# Recognising a helix and loop surface on a Bacillus peptidase

The site on this putative M23/M37 family peptidase from Bacillus poses a problem of mixed chemistry. Its helices expose aliphatic side chains beside acidic and basic ones, and a short polar loop interrupts them. An antibody Fv must cover the nonpolar patches while finding partners for the charges and backbone groups it takes away from water.

The target sequence, possibly a single domain of the protein, is: MLLIIDEVLNTTNKRLAQIDEILLMNTNSTLKLIDMQIKLLNDVEEQTEDKQLLEQINKQIERLKNNRVLLVLVTKYIVKNELSVQEKRVITDIFKRD

The starting Fv is: VH: QVQLQQSGAELVRPGTSVKISCKASGYTDNDLNIGWVKQRPGHGLEWIGDIRLRYGITNYNEKFKGKATLTADTSSSTAYMQLSSLTSEDSAVYFCATTRDENTYWGQGTTLTVSS VL: DIQMTQSSSSFSVSLGDRTTITCKASEDVYGSVAWFQQKPGNAPRLLISGASTLATGVPSRFSGSGSGKDYTLSITSLQTEDVATYYCQQRFHVPETFGGGTKLEIK

Predicted complex (target, then binder):
């Protein structure tokens, strides 16, 4: 996800305000979808005692949370042209897990 | 070193509009992101939104959509915030701010008083 | 919206003492936290960015730490010029949000 988004953002970051605006709108919609998916998975987790299903749910929640963080930080870089040292470290830590 | 200079205090009647300016200087490129913050007396700080001066890209706190309109004039390095349909709840000090190289620079603040 | 809760609205502290101000986020903010100092009649002043990075020109007696939801501003060897209100801000979630502020006073 980050590599695809990073390539798009590098192409557009200096000249294409319309593309940046479209990316911001799509980012907001994608964040809402991710949040809804996490909520649904948490609801299922609360209603089941199957240990293998719980493990799969937790892994998927972790993937969704990581993807959400990356999407927020990459969008912030494009829109505001800033990331802190701590925010860059968060990105690299996520990539080290994968 | 970035400096932000805001327009002066405003005393206005309810139902009117006001436009507050924030002029940036002391930077070497033409691309700052200017944020706007509301502070009511004795209250905390509230983020209104921001605007990227070079491209005019805006991002708003949903609470302030319809109340605040952010615009920019890149040639004069000036951001503007227009507040519309003013009520007493809009009486506050309004700050502009920008973050560059992990420093945040603030304007001096603009006091808005909405009085009948 | 993400709530930033500062644990106390005010402290009274002796000169030269150490004090800490805490800020708790309602969701993880991934270290995207800034701390500001504000004196009456003035604009806020940045102290700490990225949870722990000291801003240029800020005395080394200020420091920041934290991760996840829990963040701390520390002031060692308190000076008279440190009398002010202190705010945390998260810059990760939209809308960006501030803590309610902590007023620091000298005993």

All structures and binding effects described here are computed, and none has been measured. Numbering runs sequentially along each chain. Antibody residues carry the prefix VH or VL, and all others belong to the target. Each round is compared with the parent, the best design up to that point.

## The light-chain edge and CDR-H2

Round 1 makes two replacements in CDR-L3, VL Arg91→Tyr and VL His93→Phe. The arginine hydrogen-bonds to Lys76 through its backbone, and the histidine only grazes Arg68. Predicted affinity is lower, so the starting design remains the parent. The variant cannot be placed reliably on the target, which leaves the cause open.

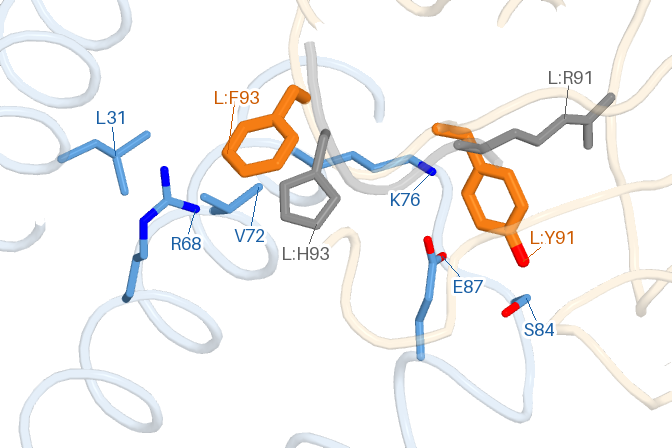
VL Arg91→Tyr and VL His93→Phe near Arg68, Val72, Lys76 and Glu87, with old side chains gray, new ones orange and target residues blue. The close-ups each come from a single predicted structure, whose polar contacts are dashed; the text counts only contacts that most of the models share.

Round 2 combines VL His93→Phe with VH Ile57→Ala and VL Gly31→Lys. The isoleucine lies against Ala17 and Asp20, while the histidine and glycine skim Arg68 and Gln86, respectively. Predicted affinity is essentially unchanged, and the parent stays. VH Ala57 retains only Ala17, VL Lys31 meets Gln86, and VL Phe93 covers Arg68 and Val72. VL Glu27 also gains a salt bridge to Arg68. Gains and losses may simply cancel.

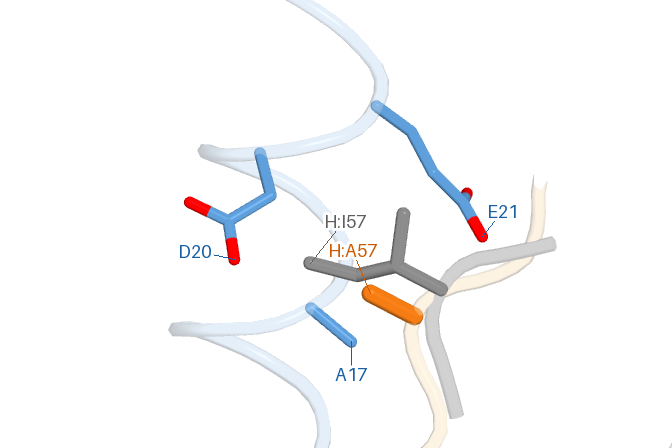
VH Ile57→Ala beside Ala17, Asp20 and Glu21.

Round 3 introduces VH Arg52→Gly, VH Glu102→Trp and VL Tyr30→Glu. In the parent, the arginine hydrogen-bonds to the backbone of Ile78 and Val79, the glutamate touches Ser84 and bonds to the Val85 backbone, and the tyrosine rests on Val69. The set is expected to hurt greatly and is dropped. No dependable complex emerges, plausibly because backbone recognition and nonpolar cover are disrupted together.

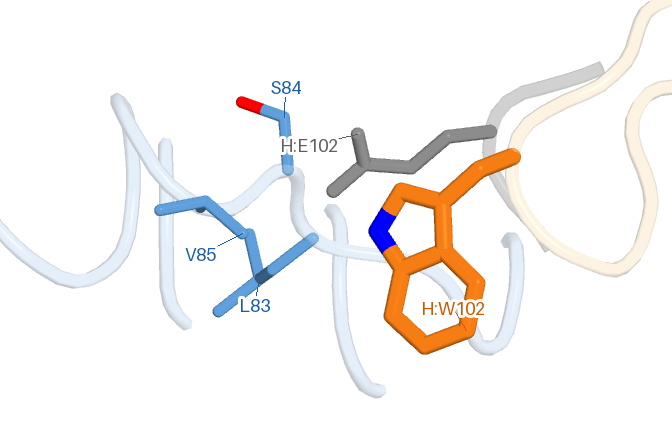
VH Glu102→Trp near Leu83, Ser84 and Val85, with the variant laid onto the parent's pose.

In round 4, VH Arg52→Phe and VL Tyr30→Lys alter the same contacts with Ile78, Val79 and Val69, while VH Asp31→Pro changes a residue just within reach of Asn81. Predicted affinity is far lower, and the variant is discarded with its binding mode unresolved. Phenylalanine cannot donate side-chain hydrogen bonds to backbone carbonyls, although the other replacements may share the blame.

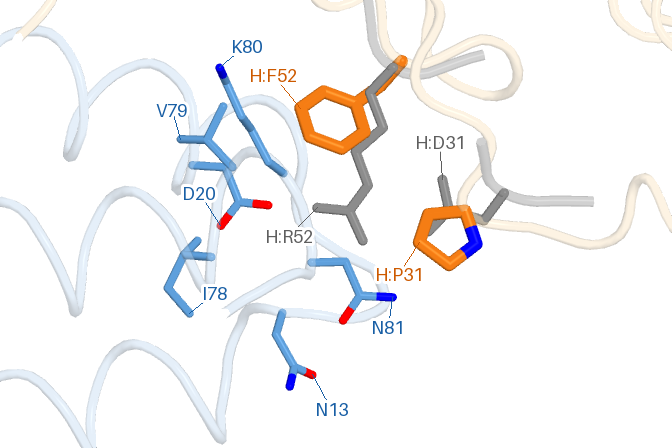
VH Arg52→Phe and VH Asp31→Pro near Ile78, Val79, Lys80 and Asn81, with the variant laid onto the parent's pose.

Round 5 tests VH Tyr55→Phe, VL Gly31→Asn and VL His93→Asp. The tyrosine leans on Ala17, and the other two lie at the fringe, by Gln86 and Arg68. Together they are expected to hurt, and none is kept. The pose is too uncertain for contacts to explain the loss.

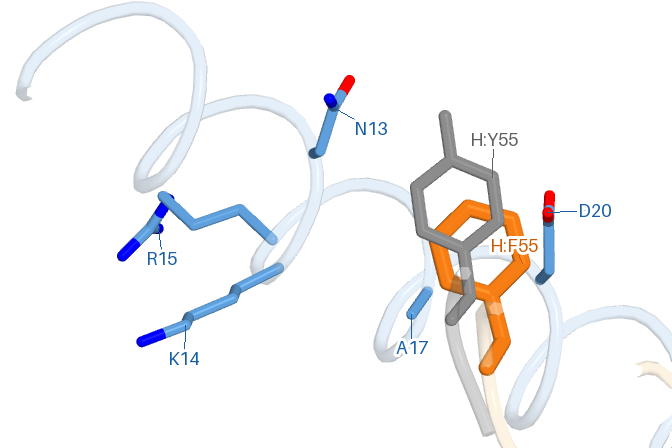
VH Tyr55→Phe beside Asn13, Ala17 and Asp20.

## Around Val69, Asn81 and Val85

Round 6 pairs VL Tyr30→Phe, at the Val69 contact, with VL Pro95→Leu, at a CDR-L3 position that has no persistent target contact. Predicted affinity is much higher, and this variant becomes the parent. VL Phe30 keeps Val69 and adds a backbone hydrogen bond to Gln86, while VL Leu95 still makes no lasting contact. VH Asp31 now bonds to Asn81, and VH Asp50 and VH Arg52 close against Lys80. The Ala17 contacts and the bond to the Val79 backbone are lost. Removing proline may let the loop relax and the Fv settle differently, but the two replacements are not separated.

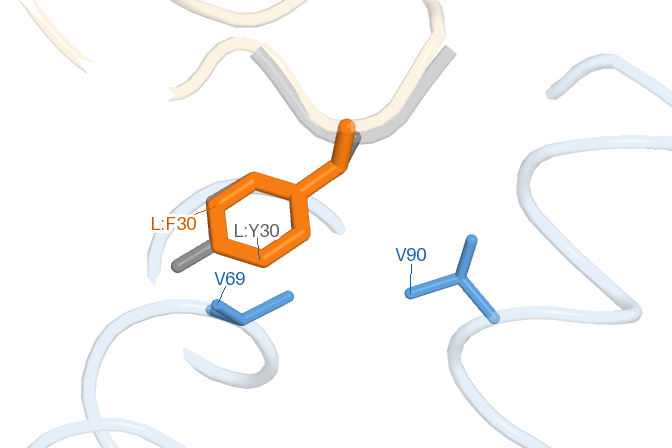
VL Tyr30→Phe beside Val69 and Val90.

Round 7 applies VH Asp31→Lys, at the new Asn81 hydrogen bond, and VL Phe30→Tyr, beside Val69 and Gln86. The pair is expected to hurt severely, so the parent stands. VH Lys31 hardly reaches Asn81, and VL Tyr30 adds Val90 but loses the Gln86 bond. Gains elsewhere, including a salt bridge from VH Arg52 to Asp20, do not compensate. A weakened hold on Asn81 is a plausible cause.

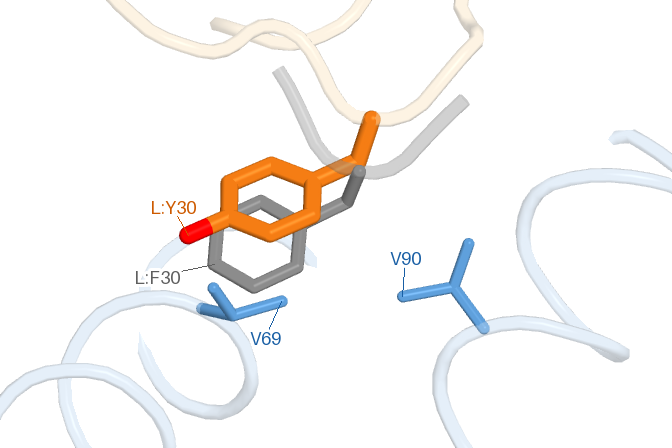
VL Phe30→Tyr with Val69 and Val90.

Round 8 repeats VL Phe30→Tyr at the Val69 contact, now with VH Glu102→Asp, which shortens the acid lying against Ser84 and bonded to the Val85 backbone. Predicted affinity holds level, and the parent is retained. VH Asp102 preserves both interactions and also presses against Val85. VL Tyr30 reaches Val90 while keeping Val69 and the Gln86 bond. Tyrosine thus seems acceptable here, which points to VH Lys31 as the likelier liability in round 7.

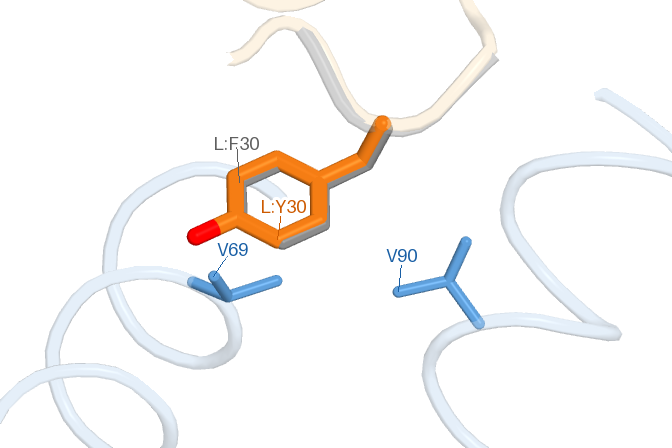
VL Phe30→Tyr near Val69 and Val90, with the parent laid onto the variant's pose.

Round 9 brings together VH Ile57→Ala, VH Glu102→Asp and VL Arg91→Tyr. In the parent, these positions respectively brush Val79, engage Ser84 and Val85, and make the backbone bond to Lys76. The combination is expected to help, and all three pass into the new parent. VH Ala57 meets Ala17, VH Asp102 adds close contact with Val85, and VL Tyr91 keeps its bond while lying against Glu87. VH Arg52 recovers the Val79 backbone, and VH Tyr55 reaches Asn13. A closer overall fit is the likely reason. Since VL Tyr91 was also part of the loss in round 1, its value may depend on its surroundings.

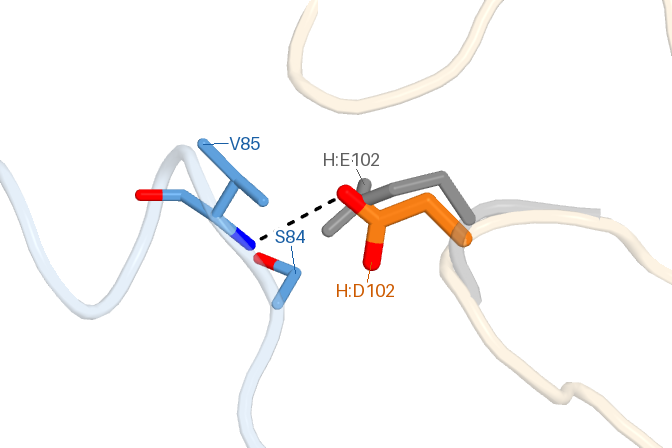
VH Glu102→Asp beside Ser84 and Val85, with the parent laid onto the variant's pose.

## The Lys80 loop and its flanks

Round 10 comprises VH Arg52→Lys, VH Asn59→Asp and VL Glu96→Val. The arginine holds the Ile78 and Val79 backbone, and the asparagine lies loosely near Leu24, Val79 and Lys80. The glutamate forms a salt bridge with Lys80, though it sits close to the like charge of Glu82. Predicted affinity is sharply lower, and the replacements are set aside. VH Lys52 keeps the backbone bonds and pairs with Asp20, and VH Asp59 remains peripheral. VL Val96, however, scarcely meets Lys80, and contacts from CDR-H1 to Asn81 and Glu82 disappear. Losing the salt bridge probably costs more than relieving the repulsion returns.

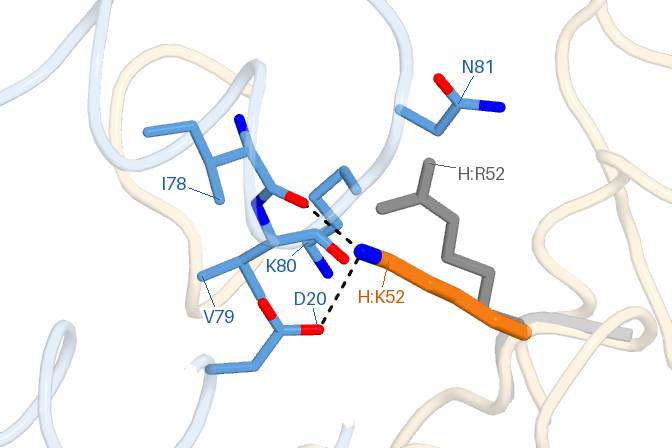
VH Arg52→Lys among Asp20, Ile78, Val79 and Lys80.

Round 11 makes VH Asp31→Ser, VH Asp102→Tyr and VL Val94→Tyr. The aspartates bond to Asn81 and the Val85 backbone, respectively. The valine nestles among Leu24, Lys76 and Lys80, with its backbone bonded to Lys80. A much lower predicted affinity leaves the parent in place. The variant has no well-defined pose, but large rings could crowd both of the sites where compact residues fitted.

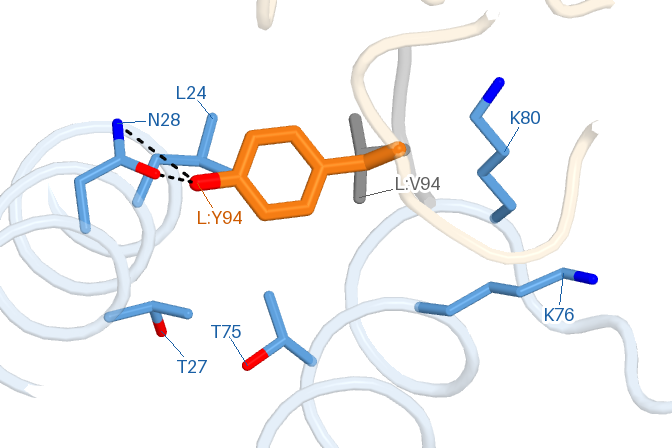
VL Val94→Tyr near Leu24, Lys76 and Lys80.

In round 12, VH Asp31→Ser again changes the partner of Asn81, alongside VH Asn33→Asp and VL Gly50→His. The asparagine touches Lys80 and hydrogen-bonds to Glu82, whereas the glycine only approaches Gln86. These replacements are expected to hurt badly and go no further. Without a trustworthy complex, one can only suspect that VH Asp33 repels Glu82, to which the amide could donate a hydrogen bond.

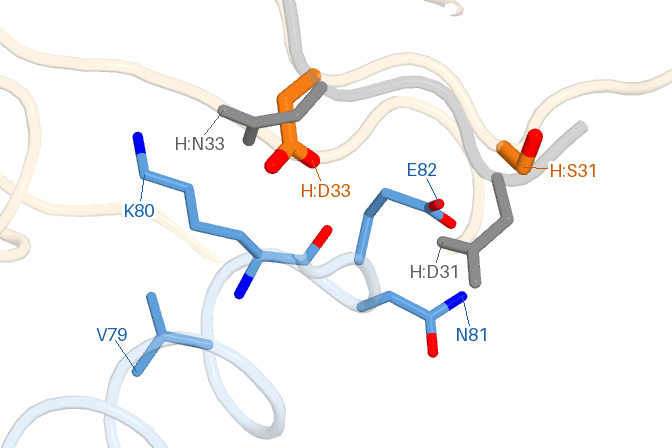
VH Asn33→Asp and VH Asp31→Ser beside Lys80, Asn81 and Glu82.

## The helical faces

Round 13 consists of VL Gly50→Arg, VL Tyr91→Leu and VL Phe92→Ser. The glycine is marginal to Gln86, the tyrosine engages Lys76 and Glu87, and the phenylalanine spans Val69, Val72 and Leu73. Predicted affinity is far lower, and the parent carries on. The binding mode is indeterminate, though a small polar serine would be poor cover for that aliphatic patch.

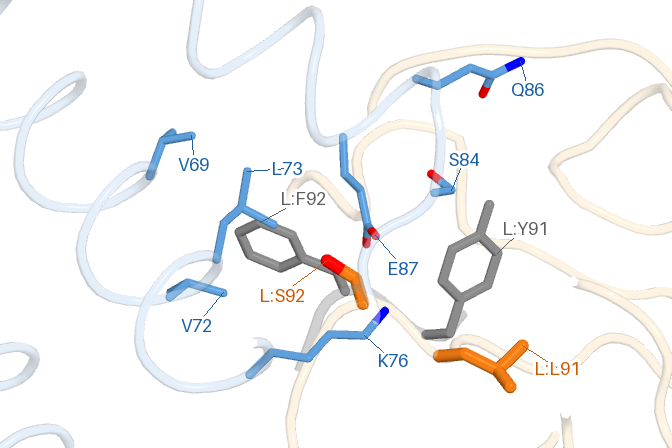
VL Phe92→Ser and VL Tyr91→Leu near Val69, Val72, Leu73, Lys76 and Glu87.

Round 14 joins VH Asp31→Leu, VH Tyr55→Ala and VL Val94→Glu. The aspartate bonds to Asn81, and the valine sits among Leu24, Lys76 and Lys80. The tyrosine now lies along Asn13, Leu16, Ala17 and Asp20, hydrogen-bonding to the last. The changes are expected to hurt considerably and are not adopted. No convincing pose results, perhaps because they remove polar partners and a broad ring while placing a charge beside Leu24.

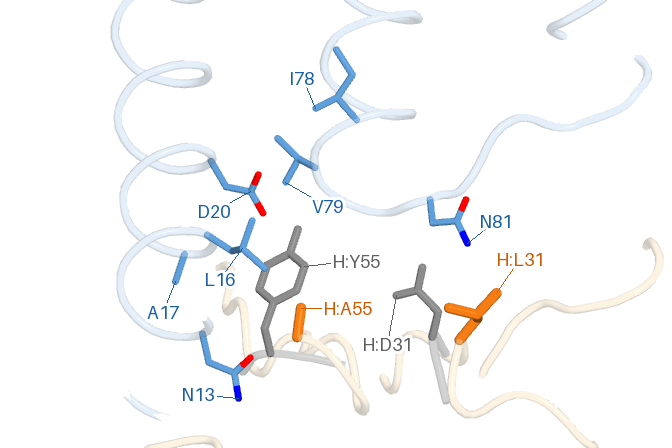
VH Tyr55→Ala and VH Asp31→Leu near Leu16, Ala17, Asp20 and Asn81, with the variant laid onto the parent's pose.

Round 15 tries VH Tyr55→Phe, VH Asp102→His and VL Phe92→Ile. The original residues engage, in turn, the helix from Asn13 to Asp20, Ser84 and Val85, and the patch of Val69, Val72 and Leu73. Predicted affinity is again much lower, so the parent is unchanged. VH Phe55 retains only Leu16, VL Ile92 retains only Leu73, and VH His102 makes no stable contact. The CDR-H1 hold on Asn81 and Glu82 also loosens, although VL Val94 gains Val79. The loss seems to be spread across the interface.

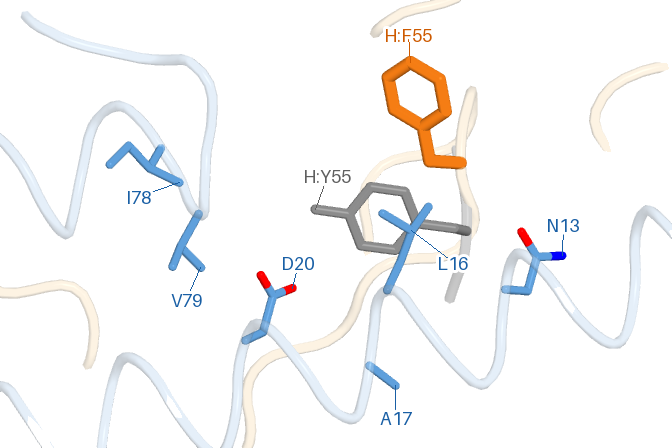
VH Tyr55→Phe beside Asn13, Leu16, Ala17 and Asp20.

Round 16 combines VH Arg54→Ala, VL Phe30→Tyr and VL His93→Phe. The arginine grazes Asn13, the phenylalanine contacts Val69 and Gln86, and the histidine lies loosely among Asn28, Val72, Lys76 and Lys80. Predicted affinity is higher, and the variant becomes the parent. VL Phe93 settles on Val72, VL Tyr30 preserves its predecessor's contacts, and VH Ala54 stays peripheral. VH Arg52 loses its nonpolar contact with Val79. Better cover of Val72 may contribute, although VL Phe93 brought no net gain with its partners in rounds 1 and 2. The return of tyrosine also suggests, without proving, that VL Leu95 mattered more in round 6.

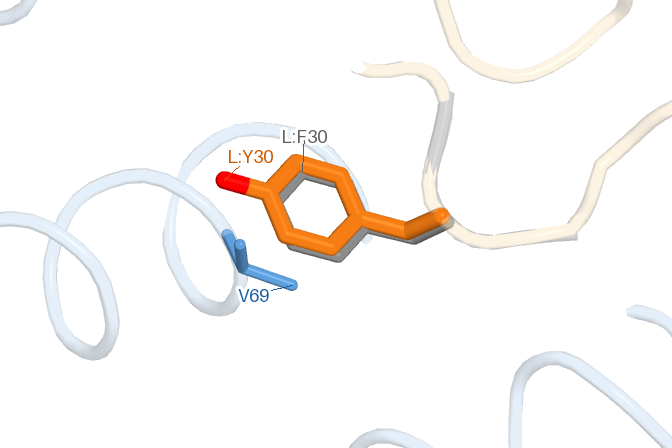
VL Phe30→Tyr beside Val69.

## What the site asks of a binder

The round 16 design is the best overall, with a confidently modelled interface and a predicted affinity far above that of the start. It carries VH Arg54→Ala, VH Ile57→Ala, VH Glu102→Asp, VL Arg91→Tyr, VL His93→Phe and VL Pro95→Leu.

Its sequence is: VH: QVQLQQSGAELVRPGTSVKISCKASGYTDNDLNIGWVKQRPGHGLEWIGDIRLAYGATNYNEKFKGKATLTADTSSSTAYMQLSSLTSEDSAVYFCATTRDDNTYWGQGTTLTVSS VL: DIQMTQSSSSFSVSLGDRTTITCKASEDVYGSVAWFQQKPGNAPRLLISGASTLATGVPSRFSGSGSGKDYTLSITSLQTEDVATYYCQQYFFVLETFGGGTKLEIK

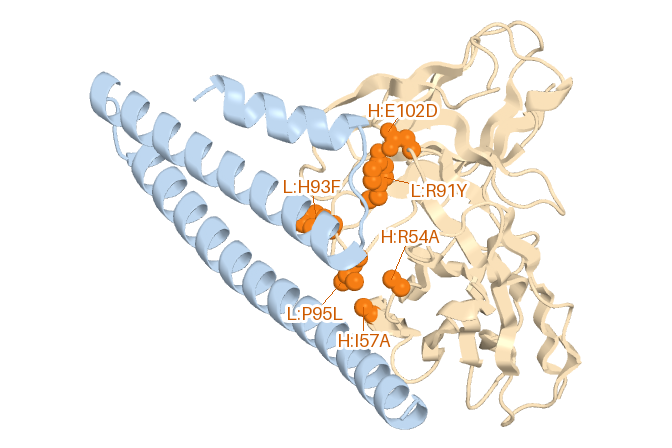
The final complex, with the target pale blue, the binder pale orange and side chains that differ from the start as orange spheres.

The predictions favor a polar centre. The acids VH Asp50 and VL Glu96 pair with Lys80, VH Asp31 bonds to Asn81, and the neutral amide of VH Asn33 bonds to Glu82. Exposed backbone calls for a long donor, VH Arg52, at Ile78 and Val79, and for an acid at VH 102 beside Val85.

On the flanks they favor aromatic cover: VL Phe92 and VL Phe93 over the patch of Val69, Val72 and Leu73, either tyrosine or phenylalanine at VL 30, and VH Tyr55 with its hydroxyl available to Asp20. Compact VL Val94 and VH Ala57 suit their surroundings, and leucine at VL 95 may help indirectly.

Because replacements always came in groups, the cautions are inferences. The predictions argue against removing the partners of Lys80 or Asn81, placing an acid opposite Glu82, putting rings at VH 102 or VL 94, charging VL 30, and giving up the aromatic side chains at VH 55 and VL 92.